# An antibody Fv against a DUF1641 domain-containing protein

The starting design was an antibody Fv that lay across a largely helical surface of a DUF1641 domain-containing protein from Enterobacterales. All structures and effects described here came from computation, not from experiment.

Target sequence: MPAADIDVMWTKLLKEDAGSRKMILEEIHELIRDGEIETAKGMLRTLIKVTCGFPAISNEVGRNSKSIMRMLSPDTDPGVKAFMAVVKAAERQSLKML

Starting design: VH: DVKLVESGGGLVKPGGSLKLSCAASGFTVSTYLMSWVRQTPEKRLEWVAIILITDSLQYYSDSVKGRFTISRDNAKNTLYLQMSSLKSEDTAMYYCTRGHPKRPFQPLFAYWGQGTSVTVSS VL: DIQMTQSPASLSASVGETVTITCRASGNIYNYLAWYQQKQGKSPQLLVYNAKTLEDGVPSRFSGSGSGTQYSLKINSLQPEDFGSYYCQHNYQTPLTFGGGTKLEIK

Co-folded model of the target and the binder:
């Protein structure tokens, strides 16, 4: 079974509804503002995995998919510029899905 | 103020059925994650079912899957749990719960009703 | 499935003491961890979510900490109203599972 059941729960909604993609992006930003970075990573991994995929993020930010996945893994401390570049790429890629 | 009032519990024989209701006020049930959580006589808490905010997608714990159905009636602002093929291990206090307004994409149990008791016994 | 191991199962303490309750998850839950308080004869109430964020109205003597698989709830300077049962719960994936609970008793 896939490791992230939150991914499975939201998959259909996030794939099919642009409003829901906007809402989860707003929650990710709120988590970052609240300093809840570990939970922000988890929600960002979910959004990428069920919408645009890591290859799309990789192409946009110029980092390989394994590096991006490691950046979003538990207890890593990515640089702020690199982390926010992934956040912005996820926003652009997930919102351009129809 | 947010208020959740459960009803419909009672004593039922194994194999029987019950339908639990949760009347909500102070918010619209269709705009939040809504869940049922039960507390066994041993005081363990167990998640039972959750209904999502948009496509009416539902998920169930393995112990109730295929026997219980979560649903809501937006006109009555009410959440339901239809319980069938009841077993003695379903004996519990059943709580209706609502998600957190600041975390719409997290299955959190931010508000709880007072609970309704279900006893499954011969 | 992610299982939550909560300890201790029961704890006796006096008003004014500081206590710590711990939960261990069988896999990483990305701080998707909530704490609930249940007073005798009442429904559970949310205290902490996302491991560290206090629910509105919860006194600052409560604090949550941890990451990865290890989490704690600390109650500084216990008050009479703090006695009861405490549960952790992860909300990272289904099934949503609770720890076994900690009964916090006076004395």
């Amino acid at each position: 079974m896939p490791a992230a059941d939150i991914d499975v729960m939201w998959t259909k909604l996030l794939k099919e509804d642009a409003g829901s993609r906007k809402m989860i992006l707003e929650e990710i930003h709120e988590l970052i503002r609240d300093g809840e970075i570990e939970t922000a990573k988890g929600m960002l991994r979910t959004l990428i995995k069920v919408t645009c995929g890591f290859p799309a993020i990789s192409n946009e930010v110029g980092r390989n998919s394994k590096s991006i996945m490691r950046m979003l893994s538990p207890d890593t401390d990515p640089g702020v510029k690199a982390f926010m570049a992934v956040v912005k790429a996820a926003e652009r890629q997930s919102l351009k899905m129809l | 103020d947010v208020k959740l009032v459960e009803s419909g519990g009672g004593l039922v024989k194994p194999g029987g059925s019950l339908k639990l209701s949760c009347a909500a006020s102070g918010f619209t049930v269709s705009t939040y994650l809504m869940s049922w959580v039960r507390q066994t006589p041993e005081k363990r808490l167990e998640w039972v079912a959750i209904i999502l905010i948009t496509d009416s997608l539902q998920y169930y714990s393995d112990s109730v899957k295929g026997r219980f159905t979560i649903s809501r009636d937006n006109a009555k602002n009410t959440l339901y749990l239809q319980m069938s093929s009841l077993k003695s291990e379903d004996t519990a206090m059943y709580y209706c719960t609502r998600g957190h307004p600041k975390r719409p994409f997290q299955p959190l149990f931010a508000y709880w009703g007072q609970g309704t008791s279900v006893t499954v016994s011969s | 499935d992610i299982q939550m191991t909560q300890s201790p199962a029961s704890l006796s303490a006096s008003v004014g003491e500081t206590v710590t309750i711990t939960c261990r998850a069988s896999g990483n839950i990305y701080n998707y961890l909530a704490w609930y308080q249940q007073k005798q004869g009442k429904s559970p109430q949310l205290l902490v979510y996302n491991a560290k964020t206090l629910e509105d109205g919860v006194p600052s003597r409560f604090s949550g900490s941890g990451s990865g698989t290890q989490y704690s709830l600390k109650i500084n300077s216990l008050q009479p109203e703090d006695f009861g049962s405490y549960y952790c719960q992860h909300n990272y994936q289904t099934p949503l599972t609770f720890g076994g609970g900690t009964k916090l008793e006076i004395k």

Numbering is sequential along each chain. Binder residues are marked HC (heavy chain) or LC (light chain), and unmarked residues belong to the target.

In CDR-H3, HC Phe105 sat among Trp10, Leu14, Ser20, Met23, Ile24 and Met43, while HC Arg103 formed a salt bridge with Asp34. CDR-H2 covered Met9, Trp10 and Lys12. CDR-L1 rested against Glu38 to Arg45 and the loop around Pro74.

## CDR-H2 and CDR-L1

The first candidate combined HC L52F with LC Y30F/Y32Q. HC Leu52 had touched Met9 and Trp10. LC Tyr30 had hydrogen-bonded to Thr39, Arg45 and Leu72, and LC Tyr32 to the backbones of Thr39 and Met43. The binder bearing these mutations was predicted to outperform the start and became the template, the best design so far and the basis for further mutations.

HC Phe52 lay against Met9 and Leu13, and LC Gln32 against Thr39. LC Phe30 kept the backbone bond to Thr39 and the packing around Gly42 and Pro74. The lost tyrosine hydrogen bonds were apparently dispensable, although no single mutation could be credited.

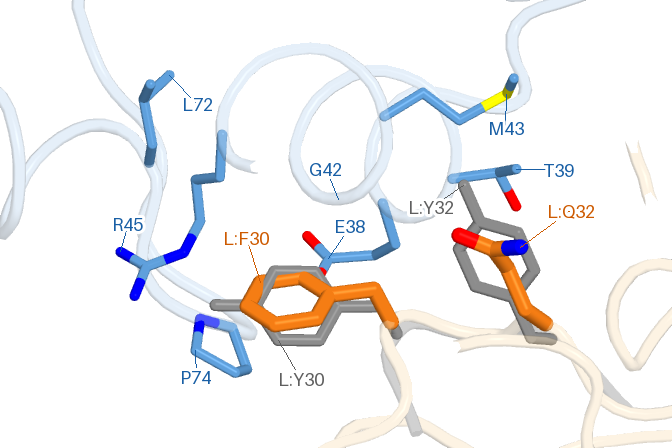
LC Y30F/Y32Q is shown with old side chains gray, new ones orange, and target residues, including Thr39, Arg45 and Pro74, blue. Dashes in these pictures mark polar contacts in a single prediction; a bond that most other predictions lack is treated as absent in the text.

## CDR-H3 and its neighbors

HC P107F replaced a proline that grazed Met9 and Trp10. In the model, it appeared to leave the binder worse at binding. The phenylalanine reached Ile6 and Met9, but LC Tyr92 lost its backbone hydrogen bond to Trp10. Proline's rigidity and compactness may have helped seat the neighboring loops.

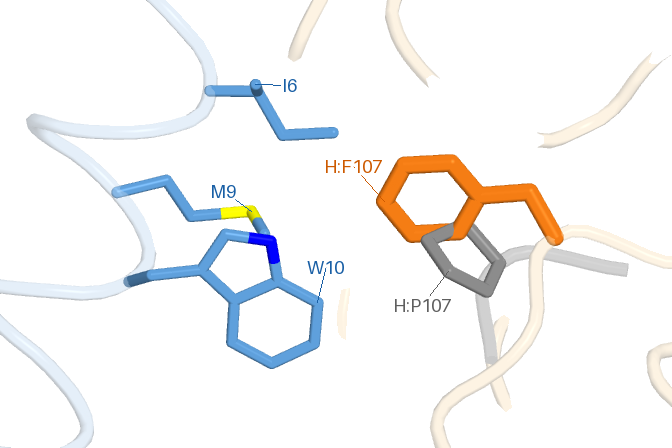
HC P107F is shown with Ile6, Met9 and Trp10.

HC F52Y/T54R/F105W changed a ring on Met9 and Leu13, a threonine near Asp17, and a ring then on Leu13, Ser20 and Met23. As computed, it rendered the binder less sticky toward the target. HC Tyr52 kept the same partners, HC Arg54 formed a salt bridge with Asp17, and HC Trp105 met Trp10, Leu13 and Ile24. These plausible contacts did not explain the decline.

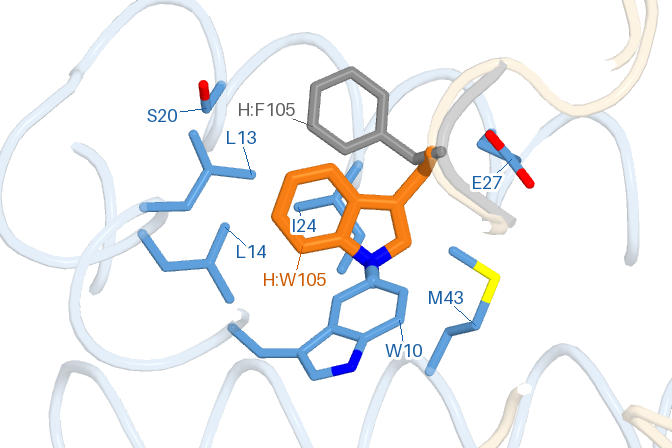
HC F105W is shown with Trp10, Leu13, Ile24 and Glu27.

LC T94Q altered a threonine that touched Met9 and hydrogen-bonded to Asp7 through both backbone and side chain. Its predicted effect on binding was unfavorable. Of the two bonds, glutamine kept only the backbone one, suggesting that a short hydroxyl side chain better matched the distance to the carboxylate.

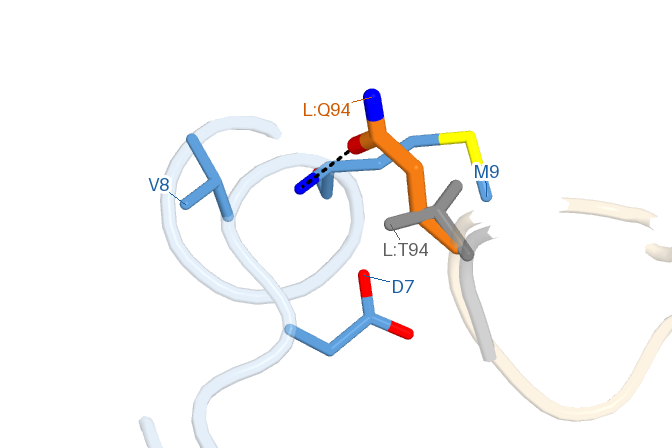
LC T94Q is shown with Asp7, Val8 and Met9.

HC L57R replaced a leucine resting on Lys12 and Leu13. If it were made, binding would be expected to improve, and this candidate became the template. The arginine only brushed Lys12 and Glu16, but HC Thr54 gained a hydrogen bond to Ser20 and contact with Met23. The benefit may have come from a resettled loop or from positive charge near Glu16.

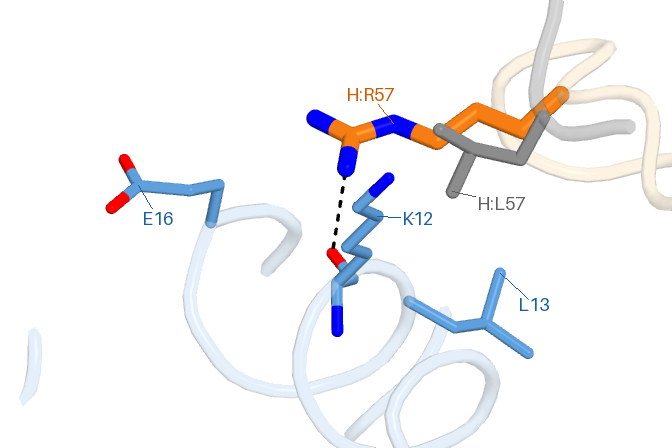
HC L57R is shown with Lys12, Leu13 and Glu16.

HC T54Y/R103S/F105H changed that Ser20-bonded threonine, the arginine paired with Asp34, and the ring between Trp10 and Ile24. The binder bearing it was predicted to underperform the template by a wide margin. It could not be placed reliably on the target, so its contacts were unknown. Losing a charge and a hydrophobic anchor together was a plausible cause.

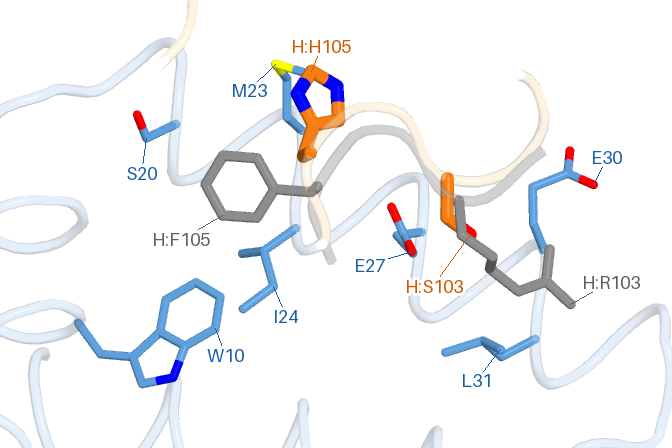
HC R103S/F105H is overlaid on the earlier pose, with Trp10, Ile24, Glu27 and Leu31.

## CDR-H2 and the surface from Met9 to Met23

HC T54L/R57L/Q106I replaced the same threonine, the arginine near Glu16, and a glutamine that hydrogen-bonded to Glu27 and touched Met43. In the model, the binder appeared far worse at binding. HC Leu57 returned to Lys12 and Leu13, and HC Ile106 met Trp10 and Met43, but HC Leu54 scarcely reached the target. HC Phe105 also lost Trp10 and Leu14. The added hydrocarbon apparently could not repay the lost hydrogen bonds and packing.

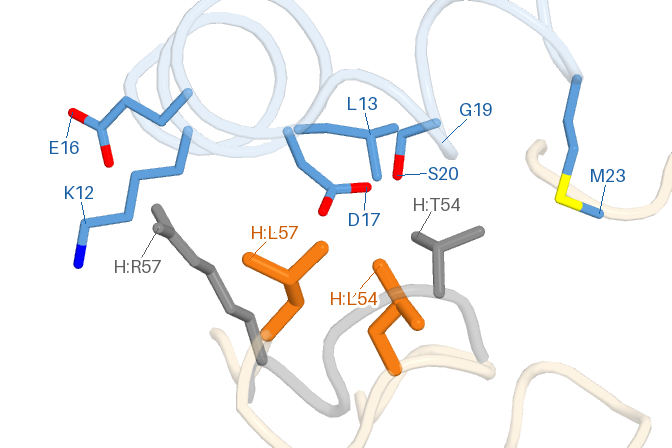
HC T54L/R57L is shown with Lys12, Leu13, Asp17 and Ser20.

HC I53L/R57Y/Y59F changed an isoleucine that skimmed Met23, the arginine near Lys12 and Glu16, and a tyrosine on Met9. As computed, it rendered the binder stickier, and it became the template. HC Leu53 settled on Met23, and HC Phe59 covered Met9, Lys12 and Leu13. HC Tyr57 lay along Lys12, Leu13, Glu16 and Asp17, hydrogen-bonding to Glu16. Broader coverage of this helix probably helped, since rings can pack against both nonpolar residues and the hydrocarbon stems of charged ones.

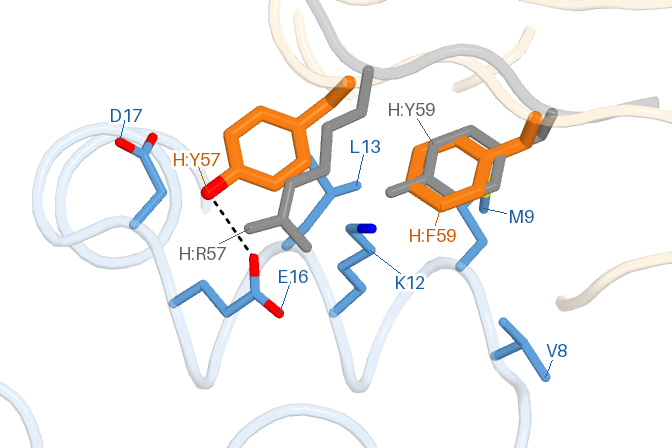
HC R57Y/Y59F is shown with Met9, Lys12, Leu13 and Glu16.

HC L53F/Y57Q/R103N altered the leucine on Met23, the tyrosine bonded to Glu16, and the arginine now bridging Asp34 and Glu36. The predicted effect on binding was unfavorable. HC Phe53 stayed on Met23, HC Gln57 touched Leu13 and bonded to Ser20, and HC Asn103 made only glancing contacts. The missing salt bridges and reduced helix coverage were both possible causes.

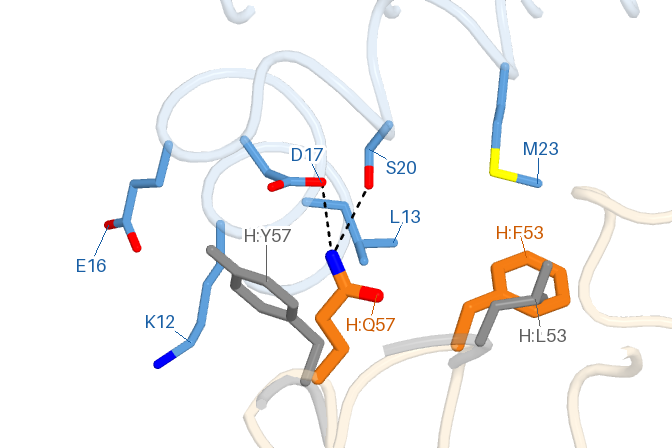
HC L53F/Y57Q is shown with Leu13, Glu16, Ser20 and Met23.

## The pocket beside Trp10

HC F59S/R103K/F105L changed the ring over Met9 and Leu13, the arginine at Asp34 and Glu36, and the ring in the pocket. If it were made, binding would be expected to suffer severely. HC Ser59 had no stable partner, HC Lys103 touched Glu27 without forming salt bridges, and HC Leu105 no longer reached Trp10 or Leu14. Retaining charge or hydrophobicity seemed insufficient without the original reach, although the effects were not separated.

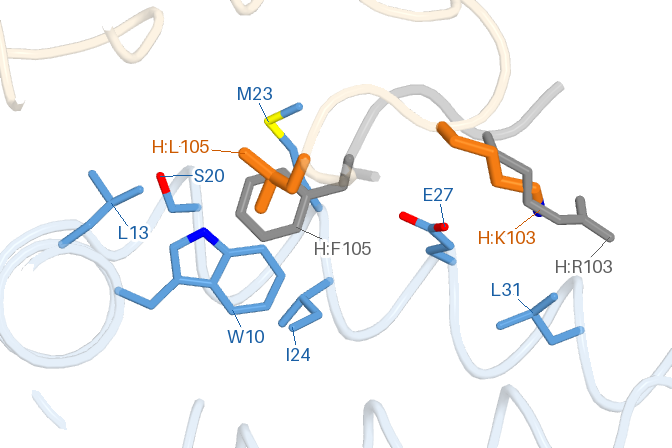
HC R103K/F105L is shown with Trp10, Met23, Ile24 and Glu27.

HC Y57W/F105D with LC T94S replaced the tyrosine at Glu16, the pocket ring, and the threonine at Asp7. This binder was predicted to fall far short of the template. Its pose shifted, leaving HC Trp57 on Lys12 alone, while LC Ser94 kept both bonds to Asp7. HC Asp105 touched Ile24 and made a backbone bond to Trp10, but a carboxylate in such nonpolar surroundings was probably costly.

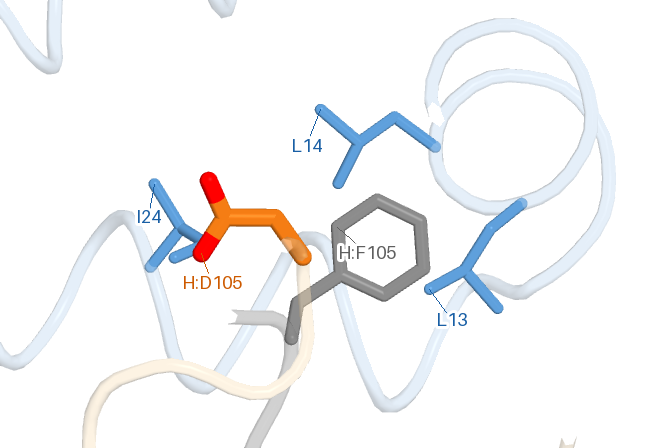
HC F105D is shown with Leu13, Leu14 and Ile24, the old binder overlaid on the new pose.

## The light-chain contacts

HC R103H with LC F30T/T53Y changed the arginine at Asp34 and Glu36, the ring against Gly42 and Pro74, and a threonine bonded to Glu36. In the model, the binder appeared much worse at binding. No dependable pose emerged, perhaps because several neighboring attachments were disturbed at once.

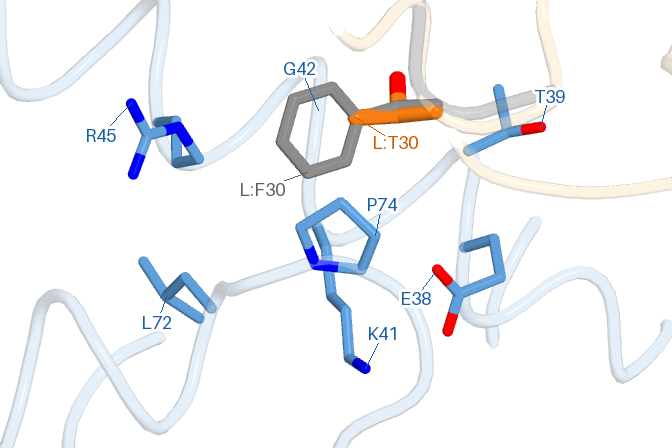
LC F30T is overlaid on the earlier pose, with Thr39, Gly42, Arg45 and Pro74.

HC R103T with LC Q32G/T94S shortened the same arginine, the glutamine on Thr39, and the threonine at Asp7. As computed, these mutations rendered the binder far less sticky. HC Thr103 only grazed Glu27, LC Gly32 made no lasting contact, and LC Ser94 this time lacked the side-chain bond to Asp7. Losses at separate sites probably added up.

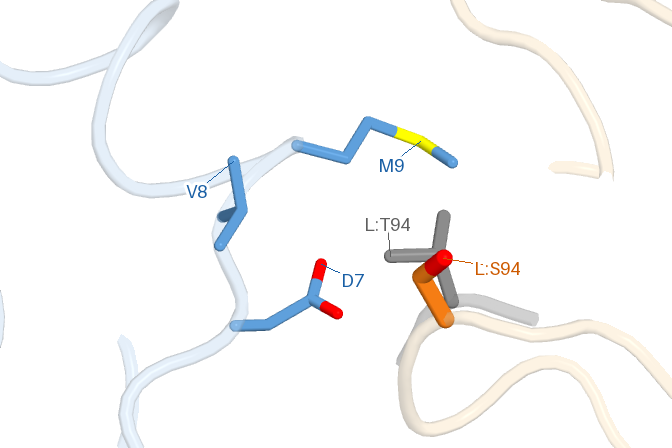
LC T94S is shown with Asp7, Val8 and Met9.

HC F52L with LC F30K/T94F replaced the ring on Met9 and Leu13, the ring against Gly42 and Pro74, and the threonine at Asp7. The predicted effect was strongly unfavorable. The Fv adopted a different pose, with HC Leu52 on Met9 and Trp10, LC Phe94 on Ile6 and Met9, and LC Lys30 disengaged. Repulsion from Lys41 and Arg45 may have contributed, along with the lost Asp7 bonds.

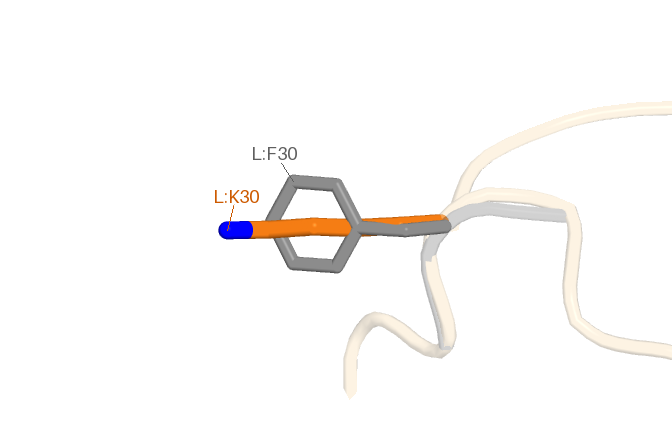
LC F30K is shown with the old binder overlaid on the new pose and no target residue near enough to draw.

## The heavy-chain flanks at Met9 and Asp34

HC F59L replaced the ring spanning Met9, Lys12 and Leu13. If it were made, binding would be expected to weaken greatly. Leucine reached only Met9, while HC Phe52 lost Met9 and HC Tyr57 lost Glu16 and Asp17. The ring therefore seemed to support its neighbors as well as cover the helix.

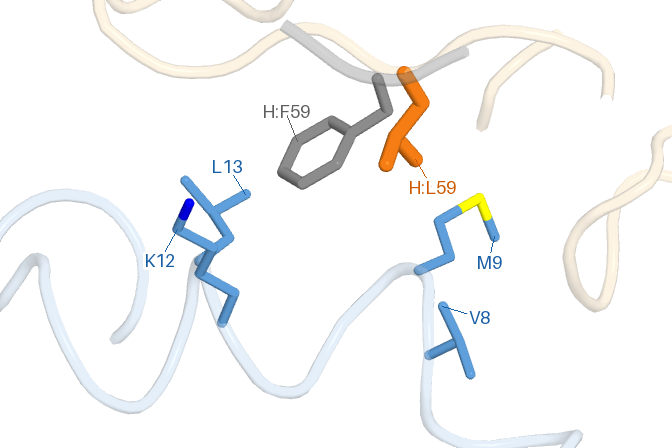
HC F59L is shown with Val8, Met9, Lys12 and Leu13.

HC L53K/R103T with LC N91K changed the leucine on Met23, the arginine at Asp34 and Glu36, and an asparagine without a regular target partner. This binder was predicted to underperform the template. HC Lys53 formed a salt bridge with Asp17, but HC Thr103 and LC Lys91 hardly engaged, and HC Tyr57 and HC Phe59 lost Leu13. The new ion pair apparently did not offset the losses.

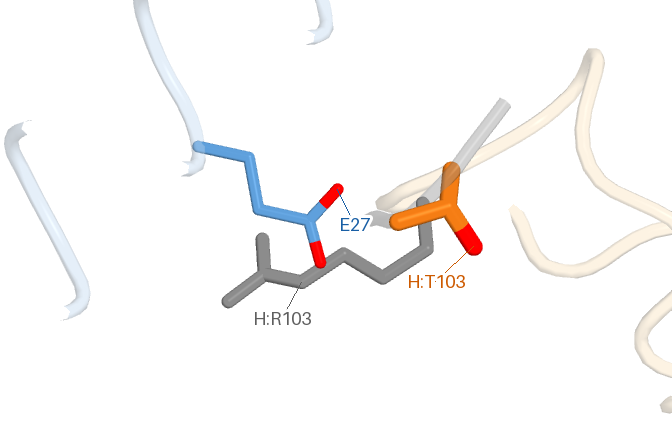
HC R103T is shown with Glu27, the old binder overlaid on the new pose.

HC R103T alone replaced the arginine that lay along Glu27 and Leu31 and paired with Asp34 and Glu36. In the model, it appeared to leave the binder worse at binding. Threonine merely brushed Glu27, and some light-chain contacts with Glu36 and Thr39 disappeared. This acidic patch probably favored arginine's combination of length and charge.

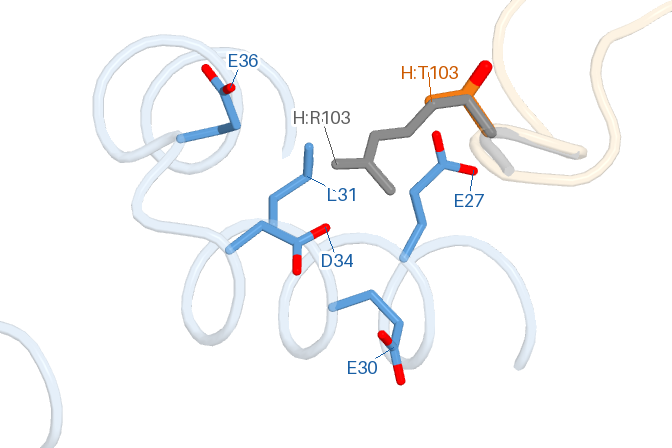
HC R103T is shown with Glu27, Leu31, Asp34 and Glu36.

## The whole interface

The best design carried HC L52F/I53L/L57Y/Y59F and LC Y30F/Y32Q. It was predicted to bind far better than the start, with a confidently modelled interface.

Final design: VH: DVKLVESGGGLVKPGGSLKLSCAASGFTVSTYLMSWVRQTPEKRLEWVAIIFLTDSYQFYSDSVKGRFTISRDNAKNTLYLQMSSLKSEDTAMYYCTRGHPKRPFQPLFAYWGQGTSVTVSS VL: DIQMTQSPASLSASVGETVTITCRASGNIFNQLAWYQQKQGKSPQLLVYNAKTLEDGVPSRFSGSGSGTQYSLKINSLQPEDFGSYYCQHNYQTPLTFGGGTKLEIK

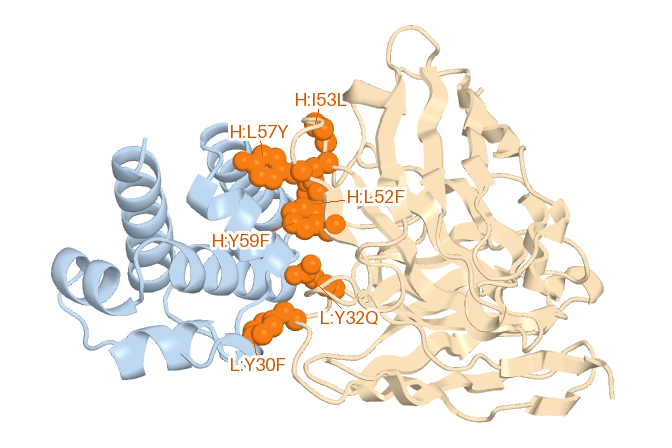
The final complex is shown with the target pale blue, the binder pale orange, and side chains that differ from the start as orange spheres.

The predictions favored an aromatic CDR-H2 over Met9 to Asp17, comprising HC Phe52, HC Tyr57 and HC Phe59, with HC Leu53 on Met23. Single mutations supported a ring at HC 59 most strongly, followed by arginine at HC 103 for the acidic patch, proline at HC 107, and threonine at LC 94 for Asp7. Combined mutations suggested, less directly, phenylalanine at HC 105 for the Trp10 pocket and at LC 30 for the surface around Gly42 and Pro74. The predictions disfavored candidates that replaced these anchoring rings with smaller or charged side chains, shortened HC Arg103, or added bulk at HC 107 or LC 94.